# Mutation review of an antibody Fv against a HEAT repeat protein

The starting design is an antibody Fv modelled against a largely helical target, a HEAT repeat domain-containing protein from Enterobacteriaceae, possibly one domain of it.

Target sequence: MSMSPAIANTFLFEMMKDKSKDVTLAVIYALGEGRCQADNIKRELRRLSESDDMEIKVAAIKALGRLYR

Starting design: VH: QVQLVESGGGVVRPGRSLRLSCAASGFTFSTLSMNWVRQAPGKGLEWVAYIGLFGNTKYYRDSVKGRFTISRDDSKNTLYLQMNSLRTEDTAVYYCARERFVQSPDIVGPGGMDVWGLGTTVTVSS VL: DIVMTQSPLSLSVTPGEPASISCRSSQSLLRYLSLYYLDWYLQKPGHSPQLLIYLASNRFSGVPDRFSGSGSGTEYTLKISRVEAEDVGVYYCMQSADFPYTFGQGTKLEIK

Binder residues are marked HC (heavy chain) or LC (light chain), unmarked residues are the target's, and numbering is sequential along each chain. CDR-H2 lies against T10, F11 and E14, while CDR-H3 reaches from F13 and K17 to the stretch from A38 to I41. CDR-L1 sits by M16 and E44, and CDR-L3 meets K17 and K19.

All structures and binding outcomes here come from computation, not experiment. Each variant is built on the parent, the best design so far.

## LC L35H

LC L35, in CDR-L1, rests against N40. Of the parent and the LC L35H variant, the predicted better binder is the variant, by far, and it becomes the parent. The histidine makes no steady contact, but CDR-H3 gains backbone hydrogen bonds to D39 and N40, so the benefit may be indirect.

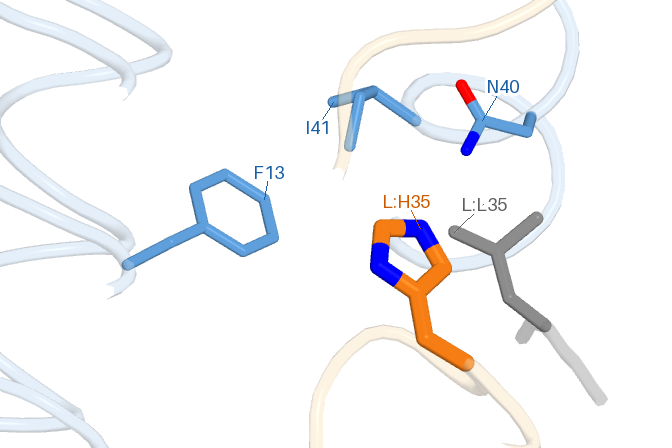
LC L35H near F13, N40 and I41, with the old side chain gray, the new one orange and target residues blue. The close-ups each come from a single predicted structure, whose polar contacts are dashed; the text follows the consensus of the predictions, so the two can differ.

## HC T57V and LC D98H

HC T57 hydrogen-bonds to E14, and LC D98 forms a salt bridge with K19. With valine and histidine in their places, predicted affinity falls sharply. No reliable pose emerges. Removing polar partners from charged residues is a plausible cause, though neither mutation is isolated.

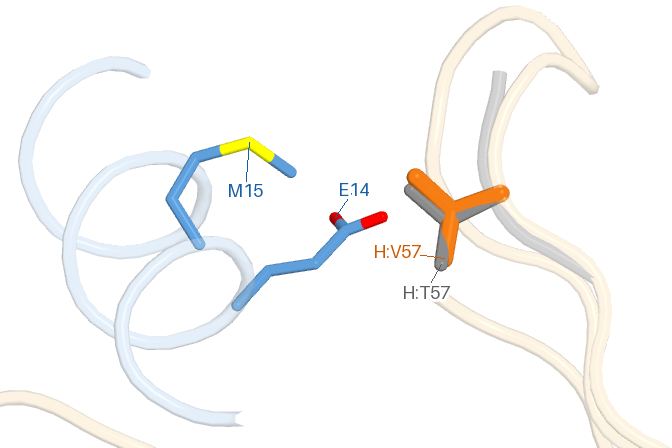
HC T57V near E14 and M15, laid onto the parent's pose.

## LC R31A

LC R31 sits close to the like-charged K19. For the alanine variant, we'd expect much weaker binding than the parent's. Alanine has no steady contact, and CDR-H3 loses contacts with N9 and D39. Relieving repulsion ought to help, so the local chemistry does not explain this result.

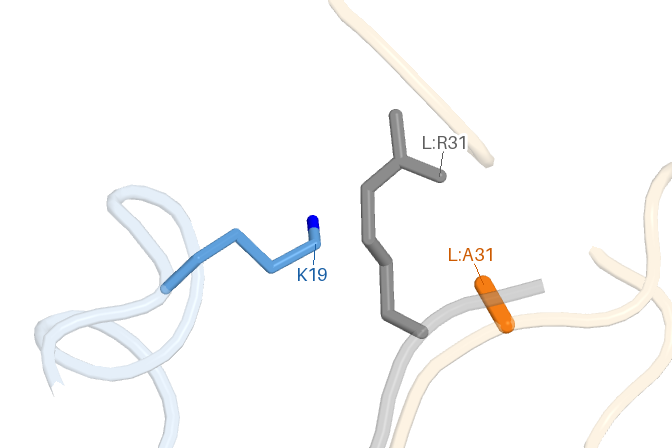
LC R31A beside K19.

## HC Y50R

HC Y50, in CDR-H2, only grazes E14. The arginine variant shows much poorer predicted binding and cannot be placed with confidence. Although arginine could pair with E14, it may fit badly here or repel the nearby K17.

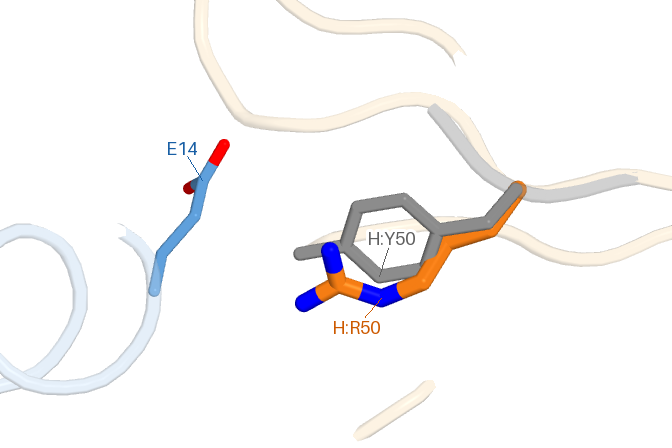
HC Y50R beside E14, laid onto the parent's pose.

## HC F101V

HC F101, in CDR-H3, lies across N9, T10 and F13. Between the parent and the valine variant, the parent is predicted to bind far better. Valine keeps T10 and F13 but misses N9, and the pose shifts, losing contacts with A6 and I7. The ring's breadth probably helps seat the binder on this helix.

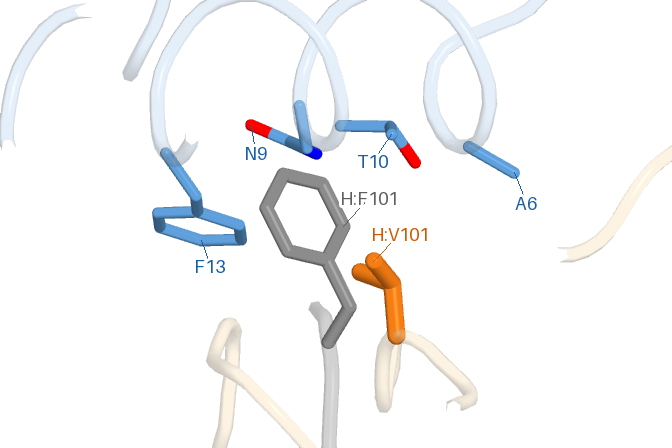
HC F101V with A6, N9, T10 and F13.

## LC R31G and LC S34G

LC R31 lies near K19, and LC S34 brushes E44. With glycine at both, predicted affinity drops steeply. LC G31 grazes E44, and the LC G34 backbone hydrogen-bonds to it, but LC Y32 leaves I56. The glycines may loosen CDR-L1, though the alanine variant suggests that losing the arginine could suffice.

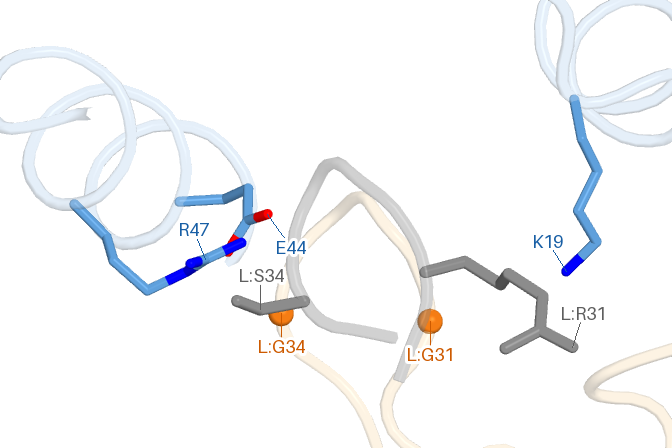
LC S34G and LC R31G with K19, E44 and R47.

## HC P105Y and LC S96Y

HC P105 pairs backbone to backbone with D39, and the LC S96 backbone hydrogen-bonds to K17. With tyrosine at both, we'd expect binding far weaker than the parent's. HC Y105 keeps its bond, but LC Y96 loses K17 and HC D106 loses its backbone bond to D39. Either bulky ring may distort its loop.

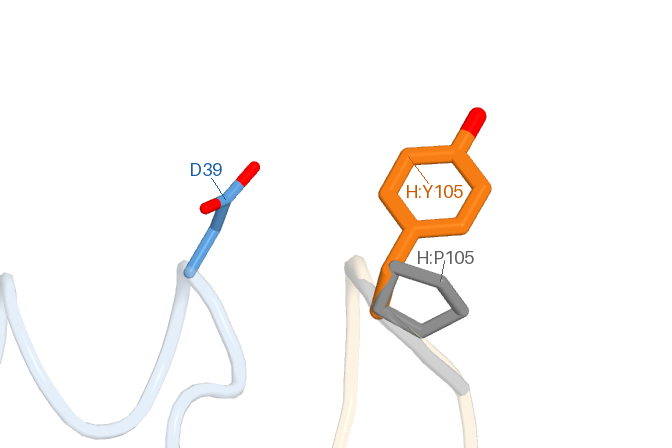
HC P105Y beside D39.

## LC S34H

LC S34 touches E44 only lightly. The histidine variant shows poorer predicted binding. The ring finds no steady partner and may be too large here, though the contacts offer no clear explanation.

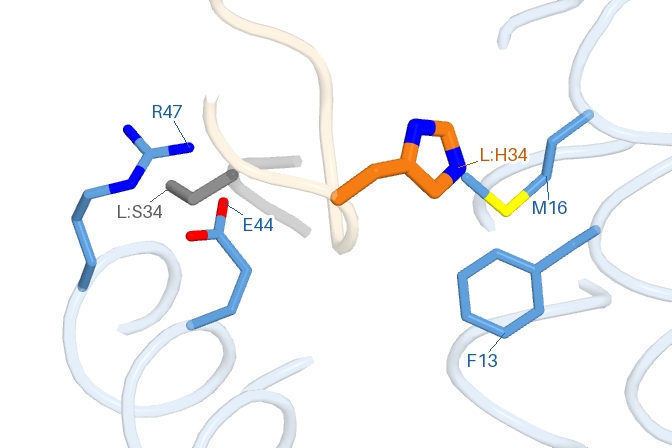
LC S34H with F13, M16, E44 and R47.

## HC G52R and LC S34A

HC G52 and LC S34 make only glancing contact with E14 and E44, respectively. Of the parent and this arginine and alanine variant, the predicted better binder is the variant, and both mutations carry forward. HC R52 lies against F11 and E14, hydrogen-bonds to the E14 backbone and forms a salt bridge with D18. Hydrogen bonds to E14 also pass from HC L53 and HC T57 to HC S33 and HC Y50. LC A34 still just brushes E44, so the arginine seems the likelier contributor, but neither mutation is tested alone.

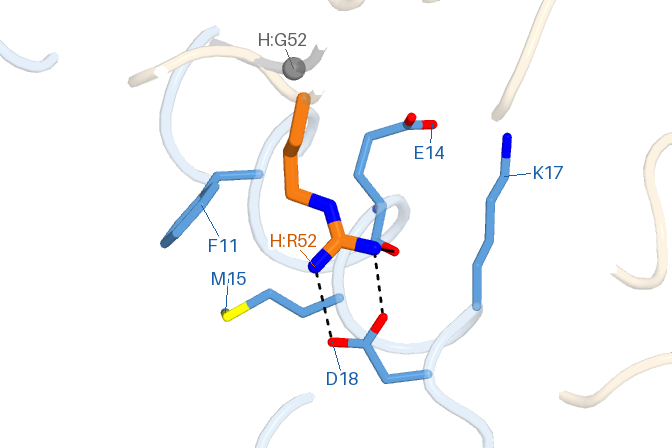
HC G52R with F11, E14, M15, K17 and D18.

## HC P110L and LC H35L

HC P110 grazes F13, and in this parent LC H35 hydrogen-bonds to E44 and R47. With leucine at both, predicted affinity decreases. HC L110 meets E14, while LC L35 returns to N40. Losing the histidine's polar bonds is a likely cost, although the proline may matter too.

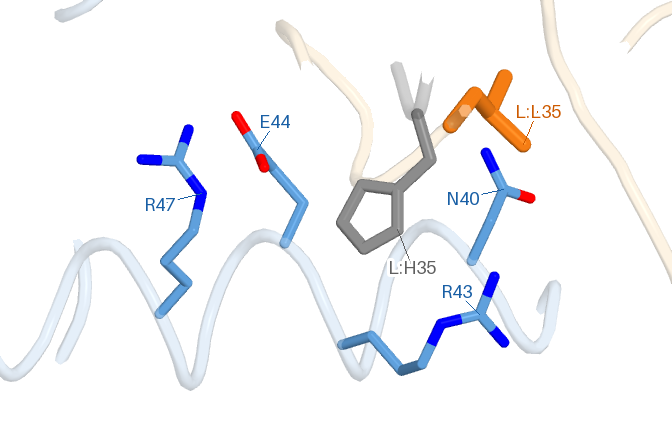
LC H35L with N40, R43, E44 and R47.

## HC S30L and HC E99R

HC S30 brushes M1, while HC E99 forms a salt bridge with K17 close to the like-charged E14. For the leucine and arginine variant, we'd expect weaker binding than the parent's. HC L30 has no steady contact, and HC R99 puts positive charge beside K17. Turning attraction into repulsion probably contributes.

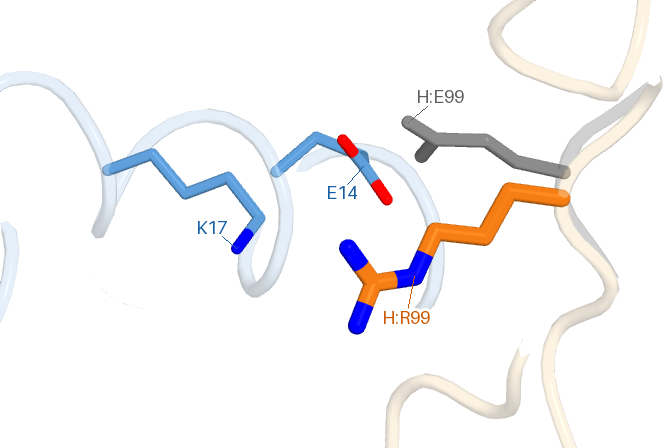
HC E99R with E14 and K17.

## HC V108P

HC V108 nestles among N9, F13, C36, A38 and I41, with a backbone hydrogen bond to N40. The proline variant shows much poorer predicted binding. Proline keeps the bond but touches only A38 and N40, and HC P105 loses D39. The rigid ring seems unable to fill this largely hydrophobic pocket.

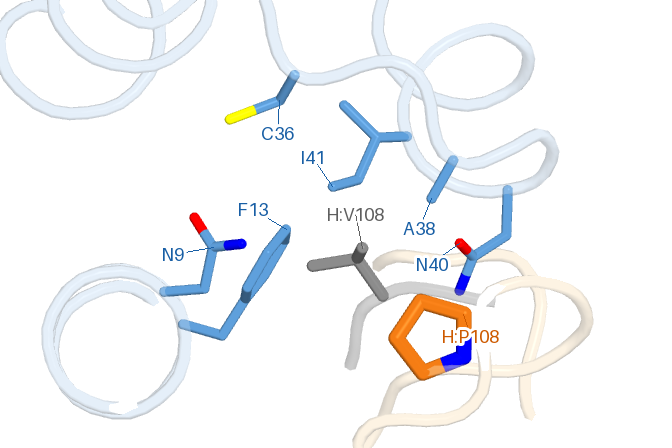
HC V108P with N9, F13, C36, A38, N40 and I41.

## HC T31I and LC H35L

HC T31, in CDR-H1, rests on I7, and LC H35 bonds to E44 and R47. Between the parent and this isoleucine and leucine variant, the predicted better binder is the parent. HC I31 adds contact with M1, but LC L35 again trades polar bonds for contact with N40, and HC D106 loses its bond to N40. This fits a preference for LC H35, leaving the isoleucine's own effect unknown.

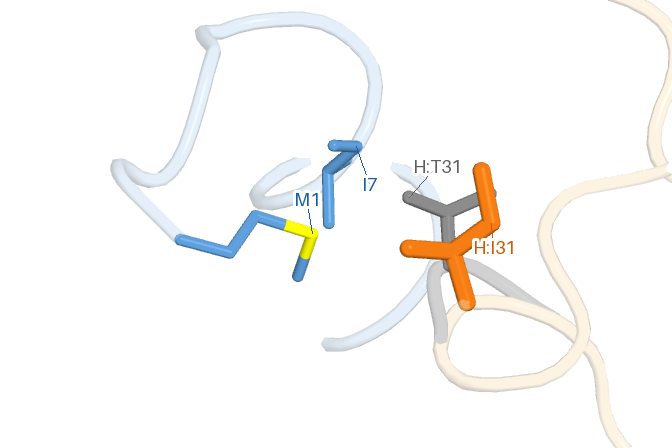
HC T31I with M1 and I7.

## LC Y101D

LC Y101, in CDR-L3, hydrogen-bonds to K17. The aspartate variant's predicted affinity decreases greatly, and its pose is uncertain. Despite its complementary charge, aspartate may be too short to reach the lysine as tyrosine does.

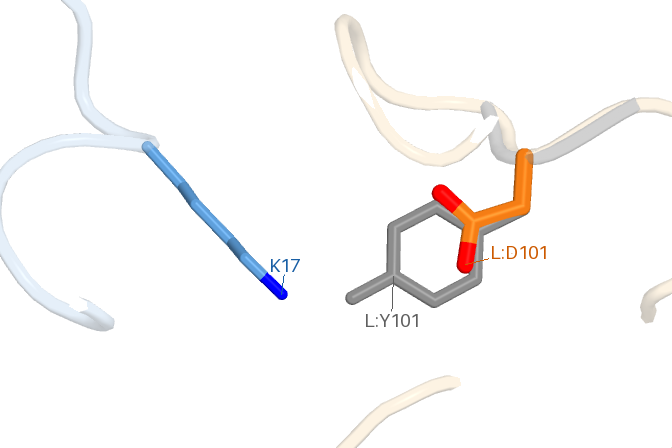
LC Y101D beside K17, laid onto the parent's pose.

## HC F101Y and LC Y101F

HC F101 covers N9, T10 and F13, and LC Y101 bonds to K17. With a hydroxyl added to the first and removed from the second, we'd expect binding far weaker than the parent's. HC Y101 loses N9, and LC F101 only grazes K17. Either change could be responsible.

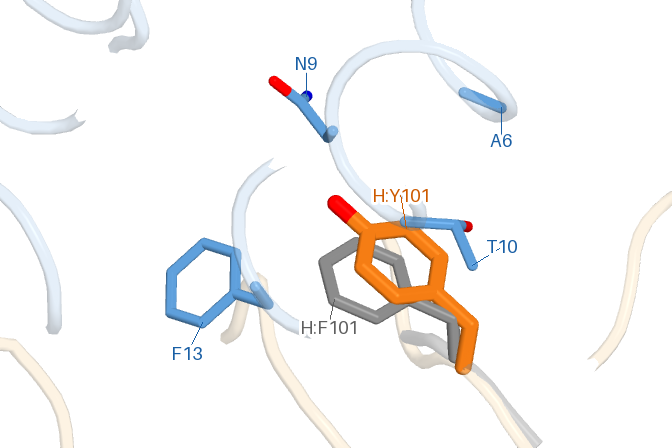
HC F101Y with A6, N9, T10 and F13.

## HC E99K and HC F101V

HC E99 pairs with K17, and HC F101 spans N9, T10 and F13. The lysine and valine variant shows poorer predicted binding. HC K99 brings like charge near K17, and HC V101 again misses N9. Both probably cost something, despite new hydrogen bonds from HC Q103 to the A6 backbone and T10.

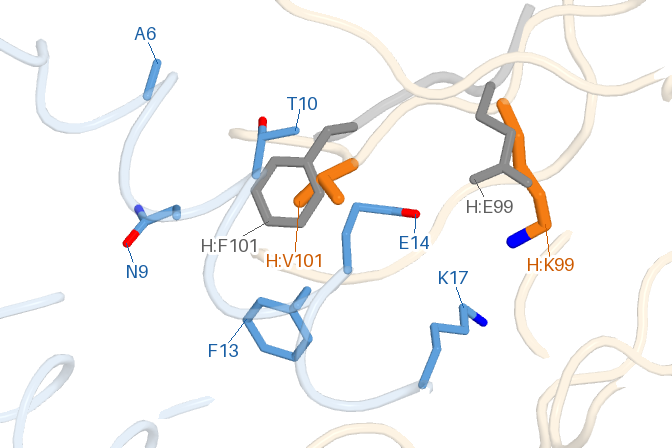
HC F101V and HC E99K with A6, N9, T10, F13, E14 and K17.

## HC R52V and HC V108L

HC R52 engages F11, E14 and D18, while HC V108 fills the pocket by F13 and I41. Of the parent and this valine and leucine variant, neither is predicted to bind clearly better, so the parent stays. HC V52 touches only E14, and HC L108 keeps N9, F13, I41 and the bond to N40. New contacts from HC Y50 to K17 may offset the lost salt bridge, but the mutations' effects cannot be separated.

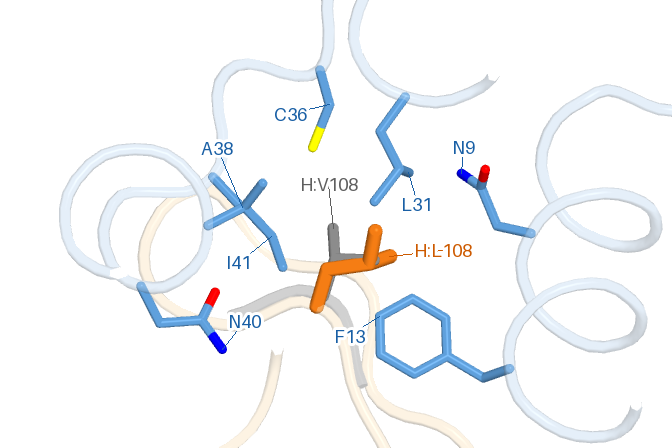
HC V108L with N9, F13, L31, C36, A38, N40 and I41.

## LC L33R and LC A97Q

LC L33 sits among F13, M16, I28, L31 and L48, while LC A97 has no steady contact. With arginine and glutamine in their places, predicted affinity decreases. LC R33 hydrogen-bonds with M16 and R47 but leaves most of the hydrophobic patch, and LC Q97 merely brushes K17. The lost nonpolar packing is the likelier cause.

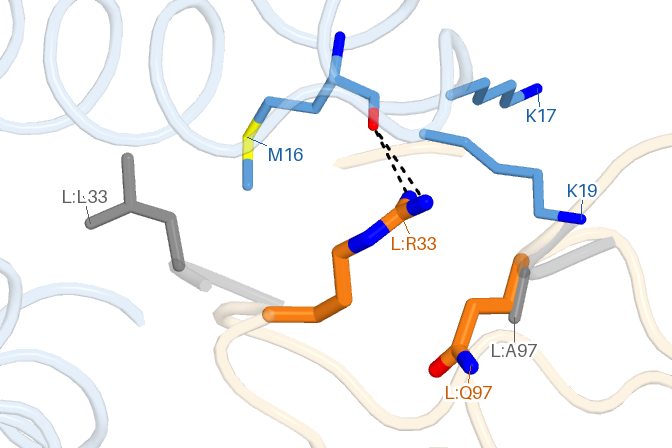
LC L33R and LC A97Q with M16, K17 and K19, the parent laid onto the variant's pose.

## The design with HC G52R, LC S34A and LC L35H

The best design overall carries these three mutations. It is predicted to bind far better than the start, with moderate confidence in its modelled interface.

Final design: VH: QVQLVESGGGVVRPGRSLRLSCAASGFTFSTLSMNWVRQAPGKGLEWVAYIRLFGNTKYYRDSVKGRFTISRDDSKNTLYLQMNSLRTEDTAVYYCARERFVQSPDIVGPGGMDVWGLGTTVTVSS VL: DIVMTQSPLSLSVTPGEPASISCRSSQSLLRYLAHYYLDWYLQKPGHSPQLLIYLASNRFSGVPDRFSGSGSGTEYTLKISRVEAEDVGVYYCMQSADFPYTFGQGTKLEIK

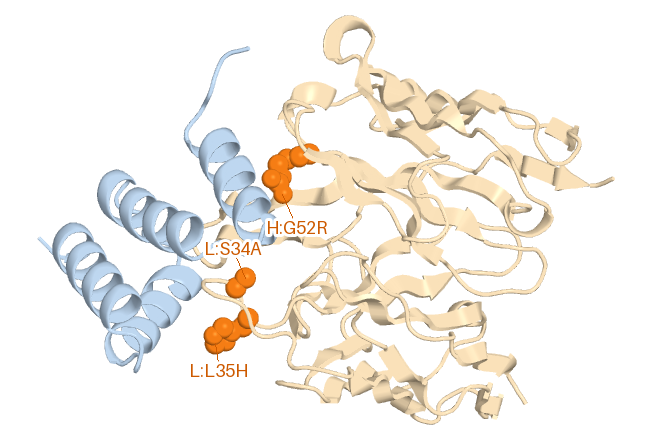
The final complex, with the target pale blue, the binder pale orange and side chains that differ from the start as orange spheres.

## What the predictions favor

Along the target's charged stretch, the predictions favor complementary partners: HC E99 and LC Y101 for K17, LC D98 for K19, and hydrogen-bond donors around E14. HC R52 adds a salt bridge to D18, though valine there is tolerated alongside HC L108.

Around F13, they favor nonpolar side chains: phenylalanine at HC 101, valine or possibly leucine at HC 108, and leucine at LC 33. The CDR-H3 backbone pairs with D39 and N40. CDR-L1 does best with histidine at LC 35 facing E44 and R47, alanine or serine at LC 34 and, for unclear reasons, arginine at LC 31.

Single mutations argue against arginine at HC 50, valine at HC 101, proline at HC 108, alanine at LC 31, histidine at LC 34 and aspartate at LC 101. Paired mutations suggest, less directly, avoiding positive charge at HC 99 beside K17 and at LC 33 in the hydrophobic patch.